# Designing a nanobody against Prostate and testis expressed 1

The target is Prostate and testis expressed 1, from bats (Chiroptera): MDRSLLRGLPVLFCCFRVLSGSFLDREYADSVQCTMCHIKFPGQKCTKGRGICFATTEEACTVGTIVKSDGTPWLTFMGCLKNCANVNNIKWSIYFVNFQCCRSHHFCNEQI

The starting nanobody, numbered sequentially along its chain: EVQLVESGGGLVQAGGSLRLSCVASGITEPLLVMAWYRQPPGNERDWVATIFGDRTFYADSVKGRFTVSRDNAKNTLYLQMNSLEPEDTATYYCWDVMRNIWGQGTLVTVSS

The predicted pose of the binder on its target:
């Protein structure tokens, strides 16, 4: 007895739900929440800018790190990065720079 | 030995533009992580933008209006500020994050 639900709205809702659900299921939709930390030094909690940012469709959650020549992490940034791409071991003088990107779920950059 | 000197501040009408410069001297290694902060009259310093390697990050209040960039050949950090609002009135400071060195600041006043 659900034909009014199936008659017009269910078909439209099913189409909308499938489209919306598929779009949202990829967690690639309009935004993803990301952990934000503007400045984090080794062995410390976030020093400045702790919070949340919202990655737009052109952004992803990121963790950026600078590693010293002795292999230890020196400085970490976490946030939302436009056109984010994974890069490893980009040499800058005696330092190496890494960036990792994710959009798989909210706060995907928190554990990196 | 390392010094940062900001310039380019001044009085500008709302809707206007300014470009700030931060020239680093005494540098023996590249400027890898640099930031702009601002201190509105009577308030604490607020984060504006960071350049981390070749990646840029912005406070939500300035996204789309401000652009940070760097010229390593000149050891200079820039902040292009467009569509200025009275709330952007502040002393702007550059910060060499890795060396923990601040400039003396440059005053920006945006009149309505």
């Amino acid at each position: 007895m659900d034909r009014s639900l199936l008659r017009g709205l269910p078909v439209l809702f099913c189409c909308f739900r499938v489209l919306s659900g598929s779009f949202l299921d990829r967690e690639y939709a309009d935004s993803v929440q990301c952990t934000m930390c503007h400045i984090k030094f080794p062995g410390q909690k976030c020093t400045k800018g702790r919070g949340i940012c919202f990655a737009t469709t052109e952004e992803a959650c990121t963790v950026g790190t600078i590693v010293k020549s002795d292999g230890t992490p020196w400085l970490t940034f976490m946030g939302c990065l436009k056109n984010c791409a994974n890069v490893n071991n980009i040499k800058w003088s005696i330092y190496f720079v890494n960036f990792q990107c994710c959009r798989s779920h909210h706060f995907c950059n928190e554990q990196i | 030995e390392v010094q940062l000197v900001e310039s380019g501040g001044g009085l500008v009408q709302a809707g206007g533009s300014l470009r700030l410069s931060c020239v680093a001297s005494g540098i023996t290694e590249p400027l890898l992580v640099m930031a702009w902060y601002r201190q509105p009259p009577g308030n604490e310093r607020d984060w504006v933008a960071t350049i981390f390697g070749d990646r840029t990050f912005y406070a939500d209040s300035v996204k789309g209006r401000f652009t940070v960039s760097r010229d390593n050949a000149k050891n200079t950090l820039y902040l292009q500020m467009n569509s200025l609002e009275p709330e952007d009135t502040a002393t702007y400071y550059c910060w060499d994050v890795m060396r923990n060195i601040w400039g003396q600041g440059t005053l920006v006043t945006v009149s309505s």

All structures and binding outcomes here are computed predictions, not assay measurements.

## CDR3 and target K48

Could you tell me whether the binder edit W95E improves affinity? Yes, predicted affinity improves. In CDR3, W95 packs against target I39 and K48, whereas E95 forms a salt bridge with K48. Pairing opposite charges appears to be worth more here than a large ring. This design becomes the parent, the best so far and the base for further edits.

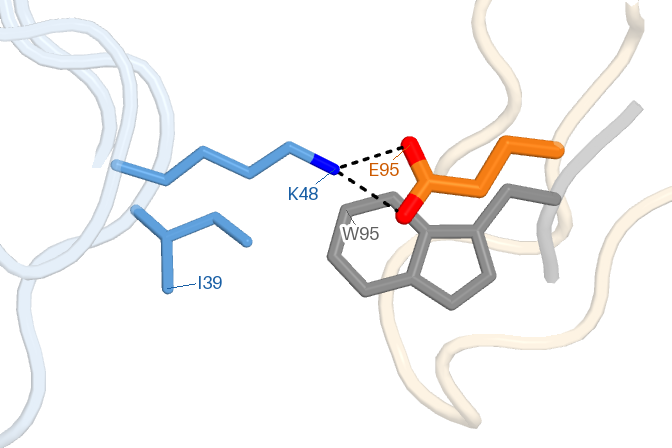
W95E beside target I39 and K48, with the old side chain gray, the new one orange and target residues blue. Only one of the repeated predictions is pictured each time, with dashes for its possible hydrogen bonds; the description keeps to bonds found in a majority of the models.

## CDR2 and its neighbouring loops

If we make F52W+R55I, do we lose affinity? Yes, predicted affinity falls, so the parent stays. In CDR2, F52 lies against target G64, T65, I66, F77, V97 and F99. The larger W52 gives up T65, V97 and F99 for L75 and T76. I55 keeps target F99 but loses the L81 contact that R55 makes. Either edit could be responsible.

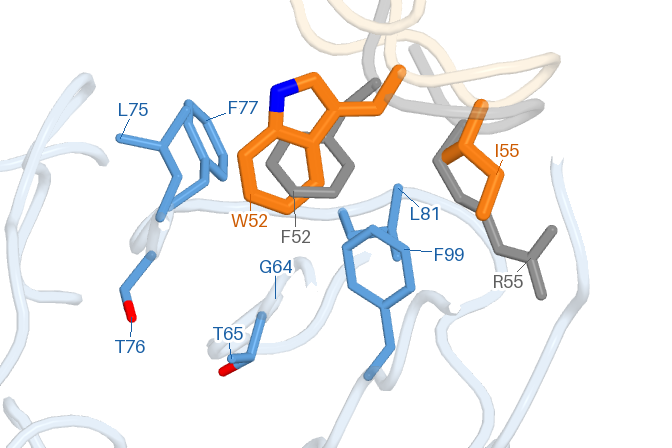
F52W+R55I near target T65, L75, F77, L81 and F99.

True or false: does E29G+F57H strengthen binding? False; predicted binding is far weaker, and both edits are dropped. E29 in CDR1 only grazes target Y95, while F57 in CDR2 packs against target T62, F77, C80, L81 and F99. Polar histidine may suit that mostly hydrophobic patch poorly, but the design has no reliable pose to show this.

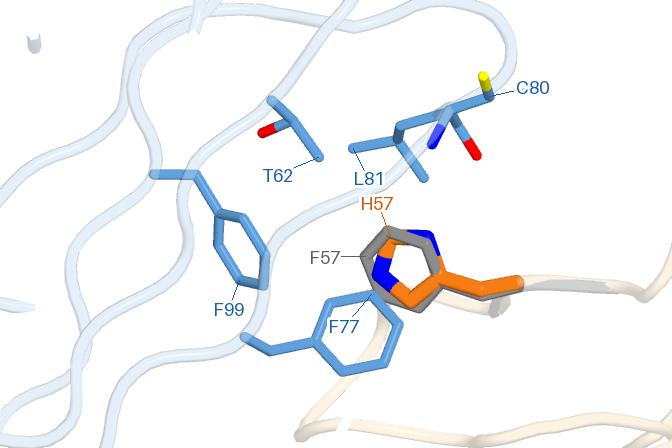
F57H overlaid on the parent's pose, with target T62, F77, C80, L81 and F99.

What impact does V97I have on binding strength? Predicted strength is about the same, and the parent is retained. Valine and isoleucine both rest on target I39 from CDR3. Binder V33 and F52 pick up target L75, while binder W47 loses target M36. The extra carbon seems to be tolerated without benefit.

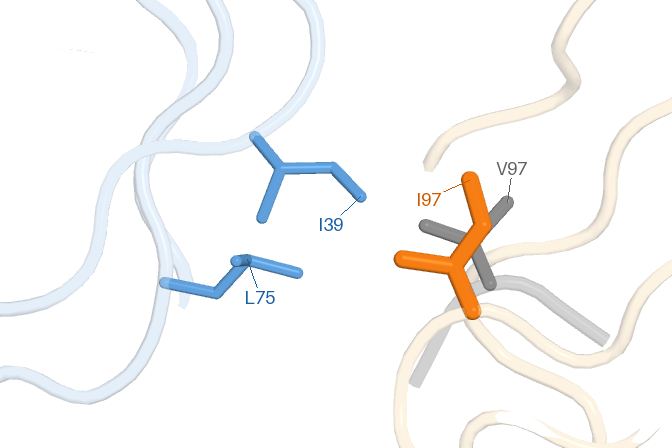
V97I with target I39 and L75.

Does F52L+E95G do anything to binding? Yes, it weakens modelled binding and is set aside. L52 retains only target F77 and V97, and G95 has no side chain to pair with target K48. Losing the salt bridge is a plausible cause, though its share cannot be separated from that of the leucine.

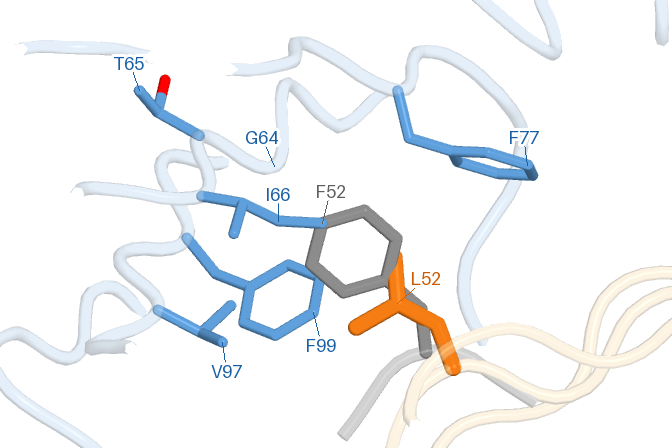
F52L amid target G64, T65, I66, F77, V97 and F99.

How does L31G+F52I affect the thermodynamic favourability of binding? It goes up in the prediction, making this the new parent. I52 packs only on target F77, so its contacts do not explain the gain. In CDR1, L31 has no lasting contact, G31 brushes target W92, and neighbouring P30 gains a backbone hydrogen bond to W92. Glycine's flexibility may let the loop settle, but neither edit is tested alone.

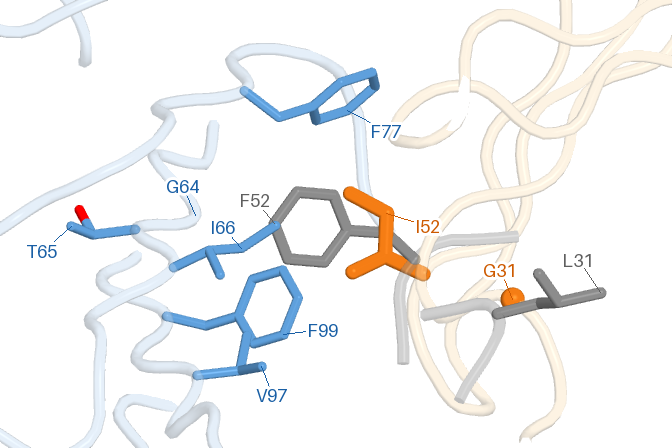
L31G+F52I with target G64, I66, F77, V97 and F99.

Would you say that P30S+R55V+F57Y+V97L improves affinity? No, predicted affinity drops sharply, and the parent stands. S30 loses the backbone hydrogen bond to target W92. Y57 touches just target G79 and C80, leaving T62, F77, L81 and F99. V55 adds target W92, and L97 stays on target I39. The losses at binder positions 30 and 57 are the likeliest causes.

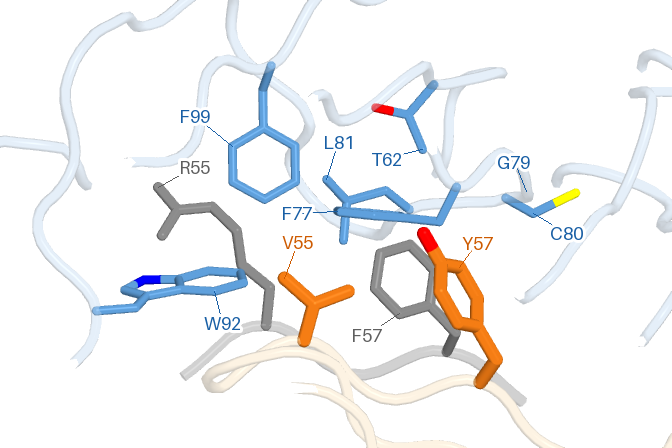
R55V+F57Y near target T62, F77, G79, C80, L81 and W92.

Does making N100D cost us affinity? No, predicted affinity is essentially kept, and the parent is unchanged. Neither side chain at this CDR3 position makes a steady contact, so the added charge probably has nothing on the target to act on.

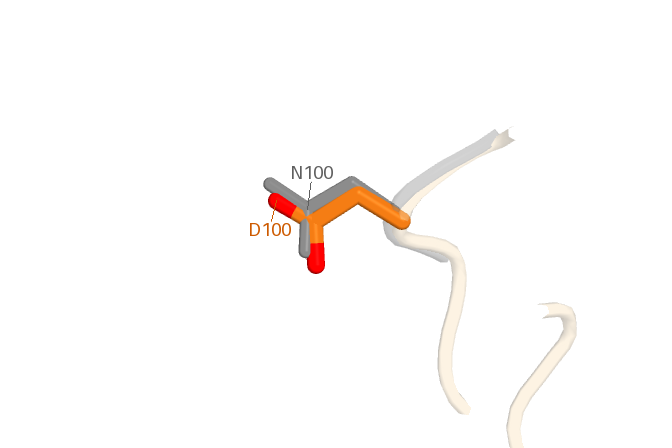
N100D, with no target residue close enough to be drawn.

## CDR2 positions 52 to 57

Is it true or false that G53I strengthens binding? True, predicted binding improves, and the edit joins the parent. G53 scarcely reaches target W92, whereas I53 packs against target I90, W92 and V97. The gain probably comes from covering hydrophobic surface that glycine leaves open.

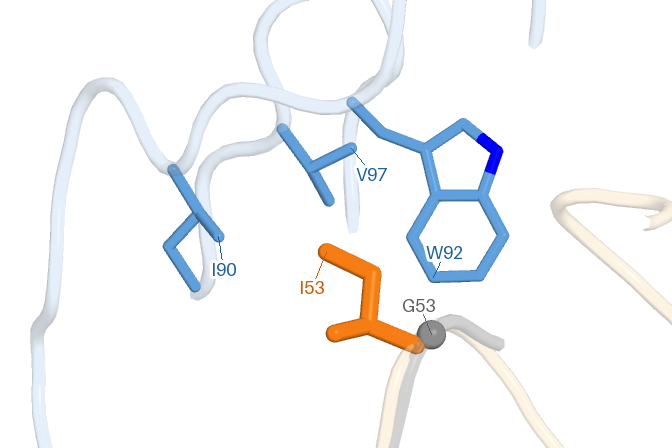
G53I against target I90, W92 and V97.

What is the impact of R55Y+F57D on binding strength? Predicted strength decreases greatly, so neither edit is kept. D57 leaves the target patch of T62, F77, C80 and L81 for M36 and a hydrogen bond to H38. Y55 moves onto that patch, hydrogen bonding to the C80 backbone. The pose shifts, and binder P30 loses its bond to target W92. A charged side chain likely fits poorly where F57 sits.

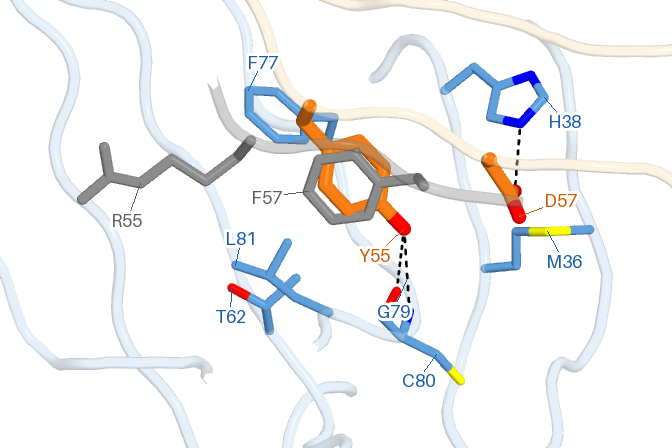
R55Y+F57D with target M36, H38, F77, C80 and L81.

Does I52W+F57L change binding at all? Yes, it greatly weakens predicted binding and is discarded. W52 trades target F99 for I66, L75, T76 and a hydrogen bond to the H38 backbone. L57 holds only target F77, and the bond from binder P30 to target W92 disappears. New contacts apparently cannot offset these losses, though the blame could lie with either edit.

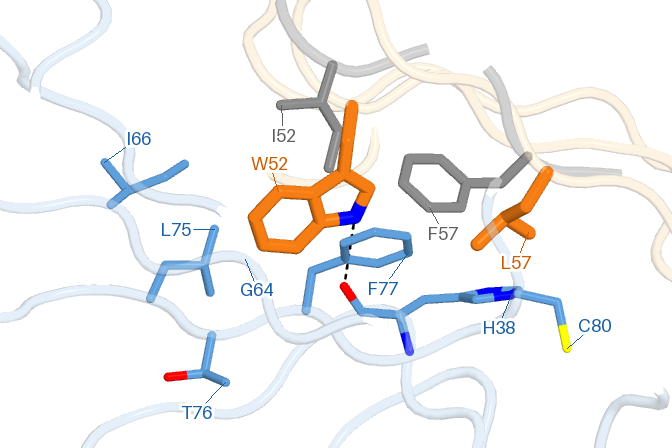
I52W+F57L near target H38, I66, L75, F77 and C80.

How is the favourability of binding affected by R55Y alone? It is about the same in the prediction, and the parent keeps R55. Tyrosine covers target L81 and F99, as arginine does, and adds I90. The positive charge therefore seems dispensable, and F57D becomes the probable cause of the large loss with R55Y+F57D.

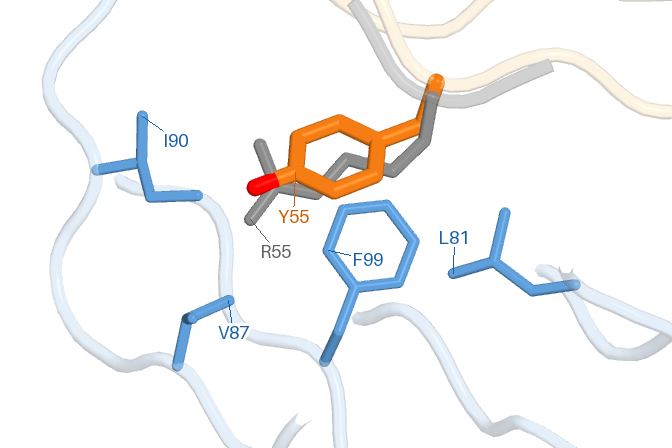
R55Y beside target L81, V87, I90 and F99.

## The loops facing target I66, F77 and W92

Can you tell me whether V33I improves affinity? No, predicted affinity is roughly steady, so the edit is not adopted. In CDR1, V33 just reaches target I66 and I33 packs against it. That closer contact seems too modest to matter.

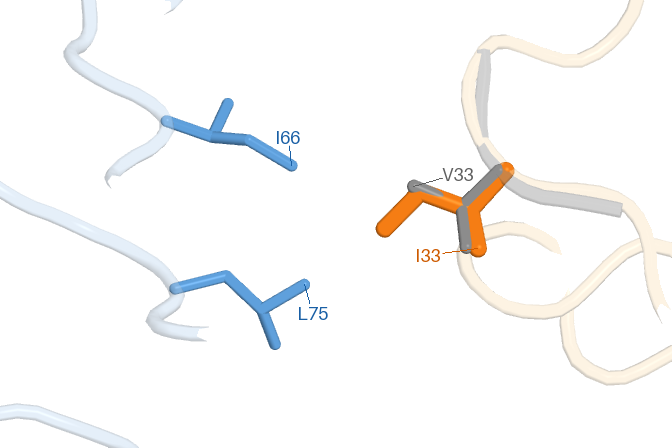
V33I with target I66 and L75.

If we make L32M+I53V+R55E+M98L, do we lose affinity? Yes, predicted affinity falls steeply, and the parent stays. M32 loses target V97, V53 loses target I90, and E55 keeps target L81 and F99. In CDR3, M98 packs on target I66, W74 and Y95, but L98 only skims W74 and L75. Binder P30 also loses its bond to target W92. Thinner packing at several sites may add up.

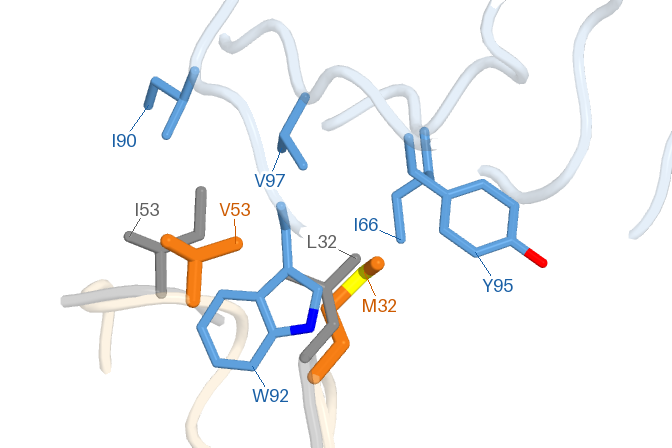
L32M+I53V near target I66, I90, W92, Y95 and V97.

True or false: does G31R+I52V+I53P+E95W strengthen binding? False; modelled binding gets much weaker, and the edits are dropped. R31, like glycine, only brushes target W92. V52 loses target F99, P53 exchanges target I90 for I66, and W95 replaces the salt bridge with packing on target H38 and K48. The pose shifts and binder P30's hydrogen bond breaks. The earlier gain from W95E suggests that reversing it contributes.

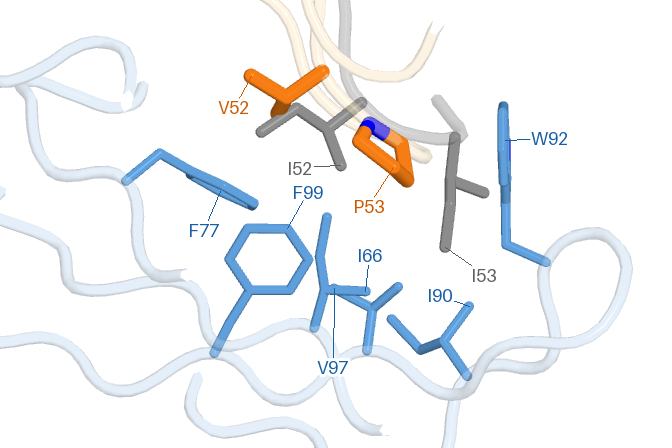
I52V+I53P with target I66, F77, I90, W92 and F99.

What impact does G31R+I52L+I53L+E95W have on binding strength? Predicted strength decreases greatly, leaving the parent in place. The edits remove the glycine beside target W92, reshape the CDR2 side chains facing target F77 and I90, and take away the charge partner of target K48. No dependable pose emerges, so contacts cannot explain the result.

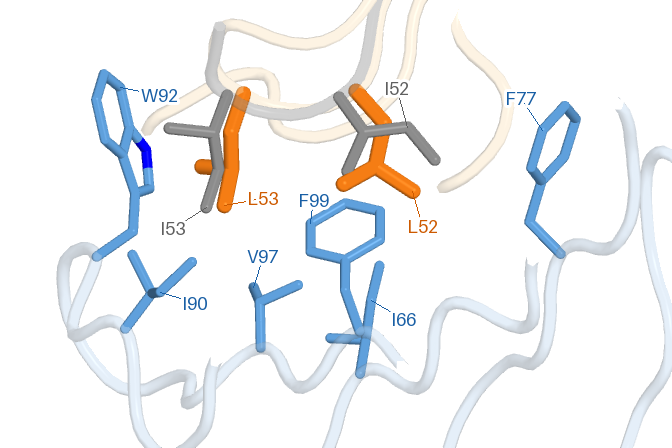
I52L+I53L near target F77, I90, W92, V97 and F99.

Does P30M+I52V+R55Y+M98S do anything to binding? Yes, predicted binding is far weaker, and none of these edits is kept. M30 loses proline's packing and backbone bond with target W92, V52 loses target F99, and S98 keeps target W74 but not I66 or Y95. Y55 makes the same contacts as in its neutral single edit, so the other edits are more likely responsible.

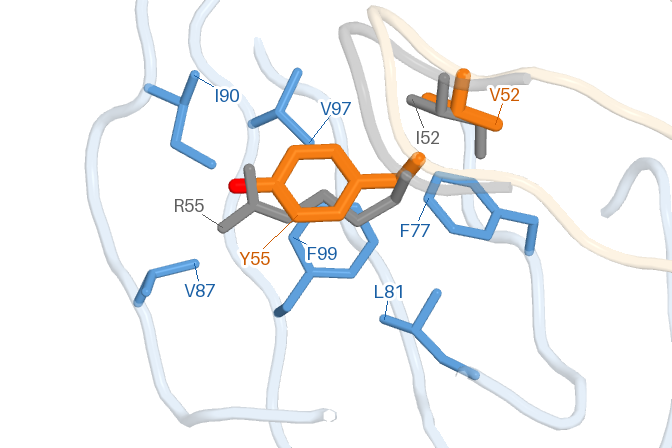
I52V+R55Y with target F77, L81, I90 and F99.

How does I52T affect the thermodynamic favourability of binding? It goes down sharply in the prediction, so the parent keeps I52, which packs on target F77 and F99. The threonine design has no trustworthy pose. A smaller side chain bearing a hydroxyl probably suits these aromatic rings poorly.

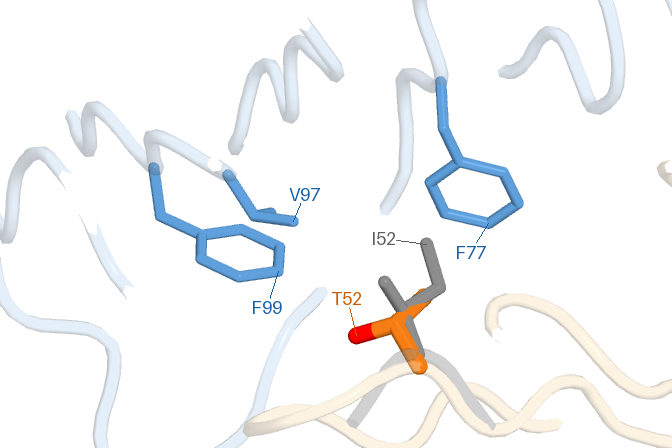
I52T overlaid on the parent's pose, with target F77, V97 and F99.

Could you tell me whether E29S+V33L+I52F+I53A improves affinity? Yes, predicted affinity improves, and all four edits are carried forward. F52 keeps target F77 and F99 and adds G64, I66 and V97. L33 packs on target L75 and F77, where V33 only grazes I66. Meanwhile, S29 gives up a hydrogen bond to target S93, and A53 retains only target W92. Packing at binder positions 33 and 52 may outweigh these losses, with F52 covering target V97 in place of I53, but no edit is isolated.

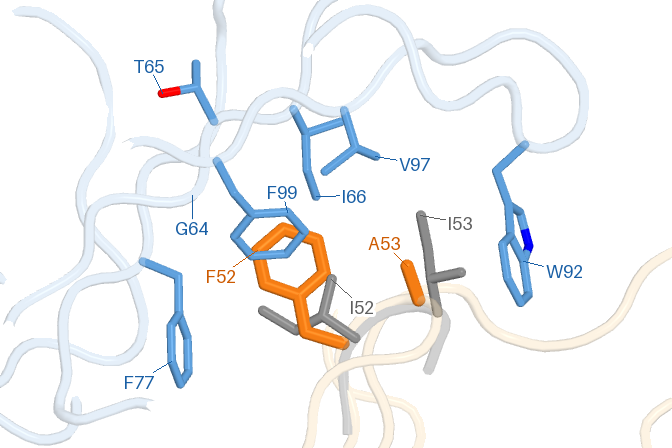
I52F+I53A amid target G64, I66, F77, W92, V97 and F99.

## The whole interface

This last design is the best overall, with a confidently modelled interface and far stronger predicted binding than the start. It carries E29S+L31G+V33L+G53A+W95E: EVQLVESGGGLVQAGGSLRLSCVASGITSPGLLMAWYRQPPGNERDWVATIFADRTFYADSVKGRFTVSRDNAKNTLYLQMNSLEPEDTATYYCEDVMRNIWGQGTLVTVSS

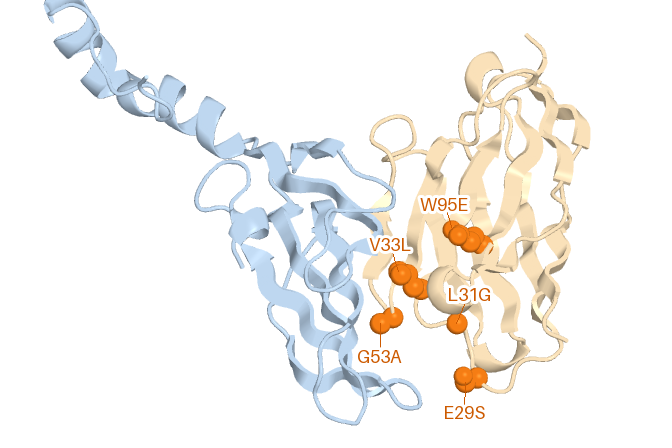
The final complex, with the target pale blue, the binder pale orange and side chains that differ from the start as orange spheres.

The predictions favor broad hydrophobic packing with a well-placed charge. Binder position 95 prefers glutamate, paired with target K48. Position 57 appears to need phenylalanine against target T62, F77, C80 and L81: every replacement fares far worse, although always alongside other edits. Position 52 suits phenylalanine or isoleucine against target F77. Position 53 benefits from a nonpolar side chain at target W92, either isoleucine or, alongside F52 and L33, alanine.

In CDR1, the favored arrangement is P30 and G31, with a backbone hydrogen bond to target W92, followed by L32 and L33 on the target's hydrophobic strands. In CDR3, it keeps M98 against target I66, W74 and Y95. The binder edits V33I, R55Y, V97I and N100D each change little.

The predictions argue against threonine at binder position 52, aspartate at 57 and loss of the salt bridge at 95. Less certainly, since the evidence comes from combined edits, they also discourage tryptophan, leucine or valine at 52 and replacing P30 or M98.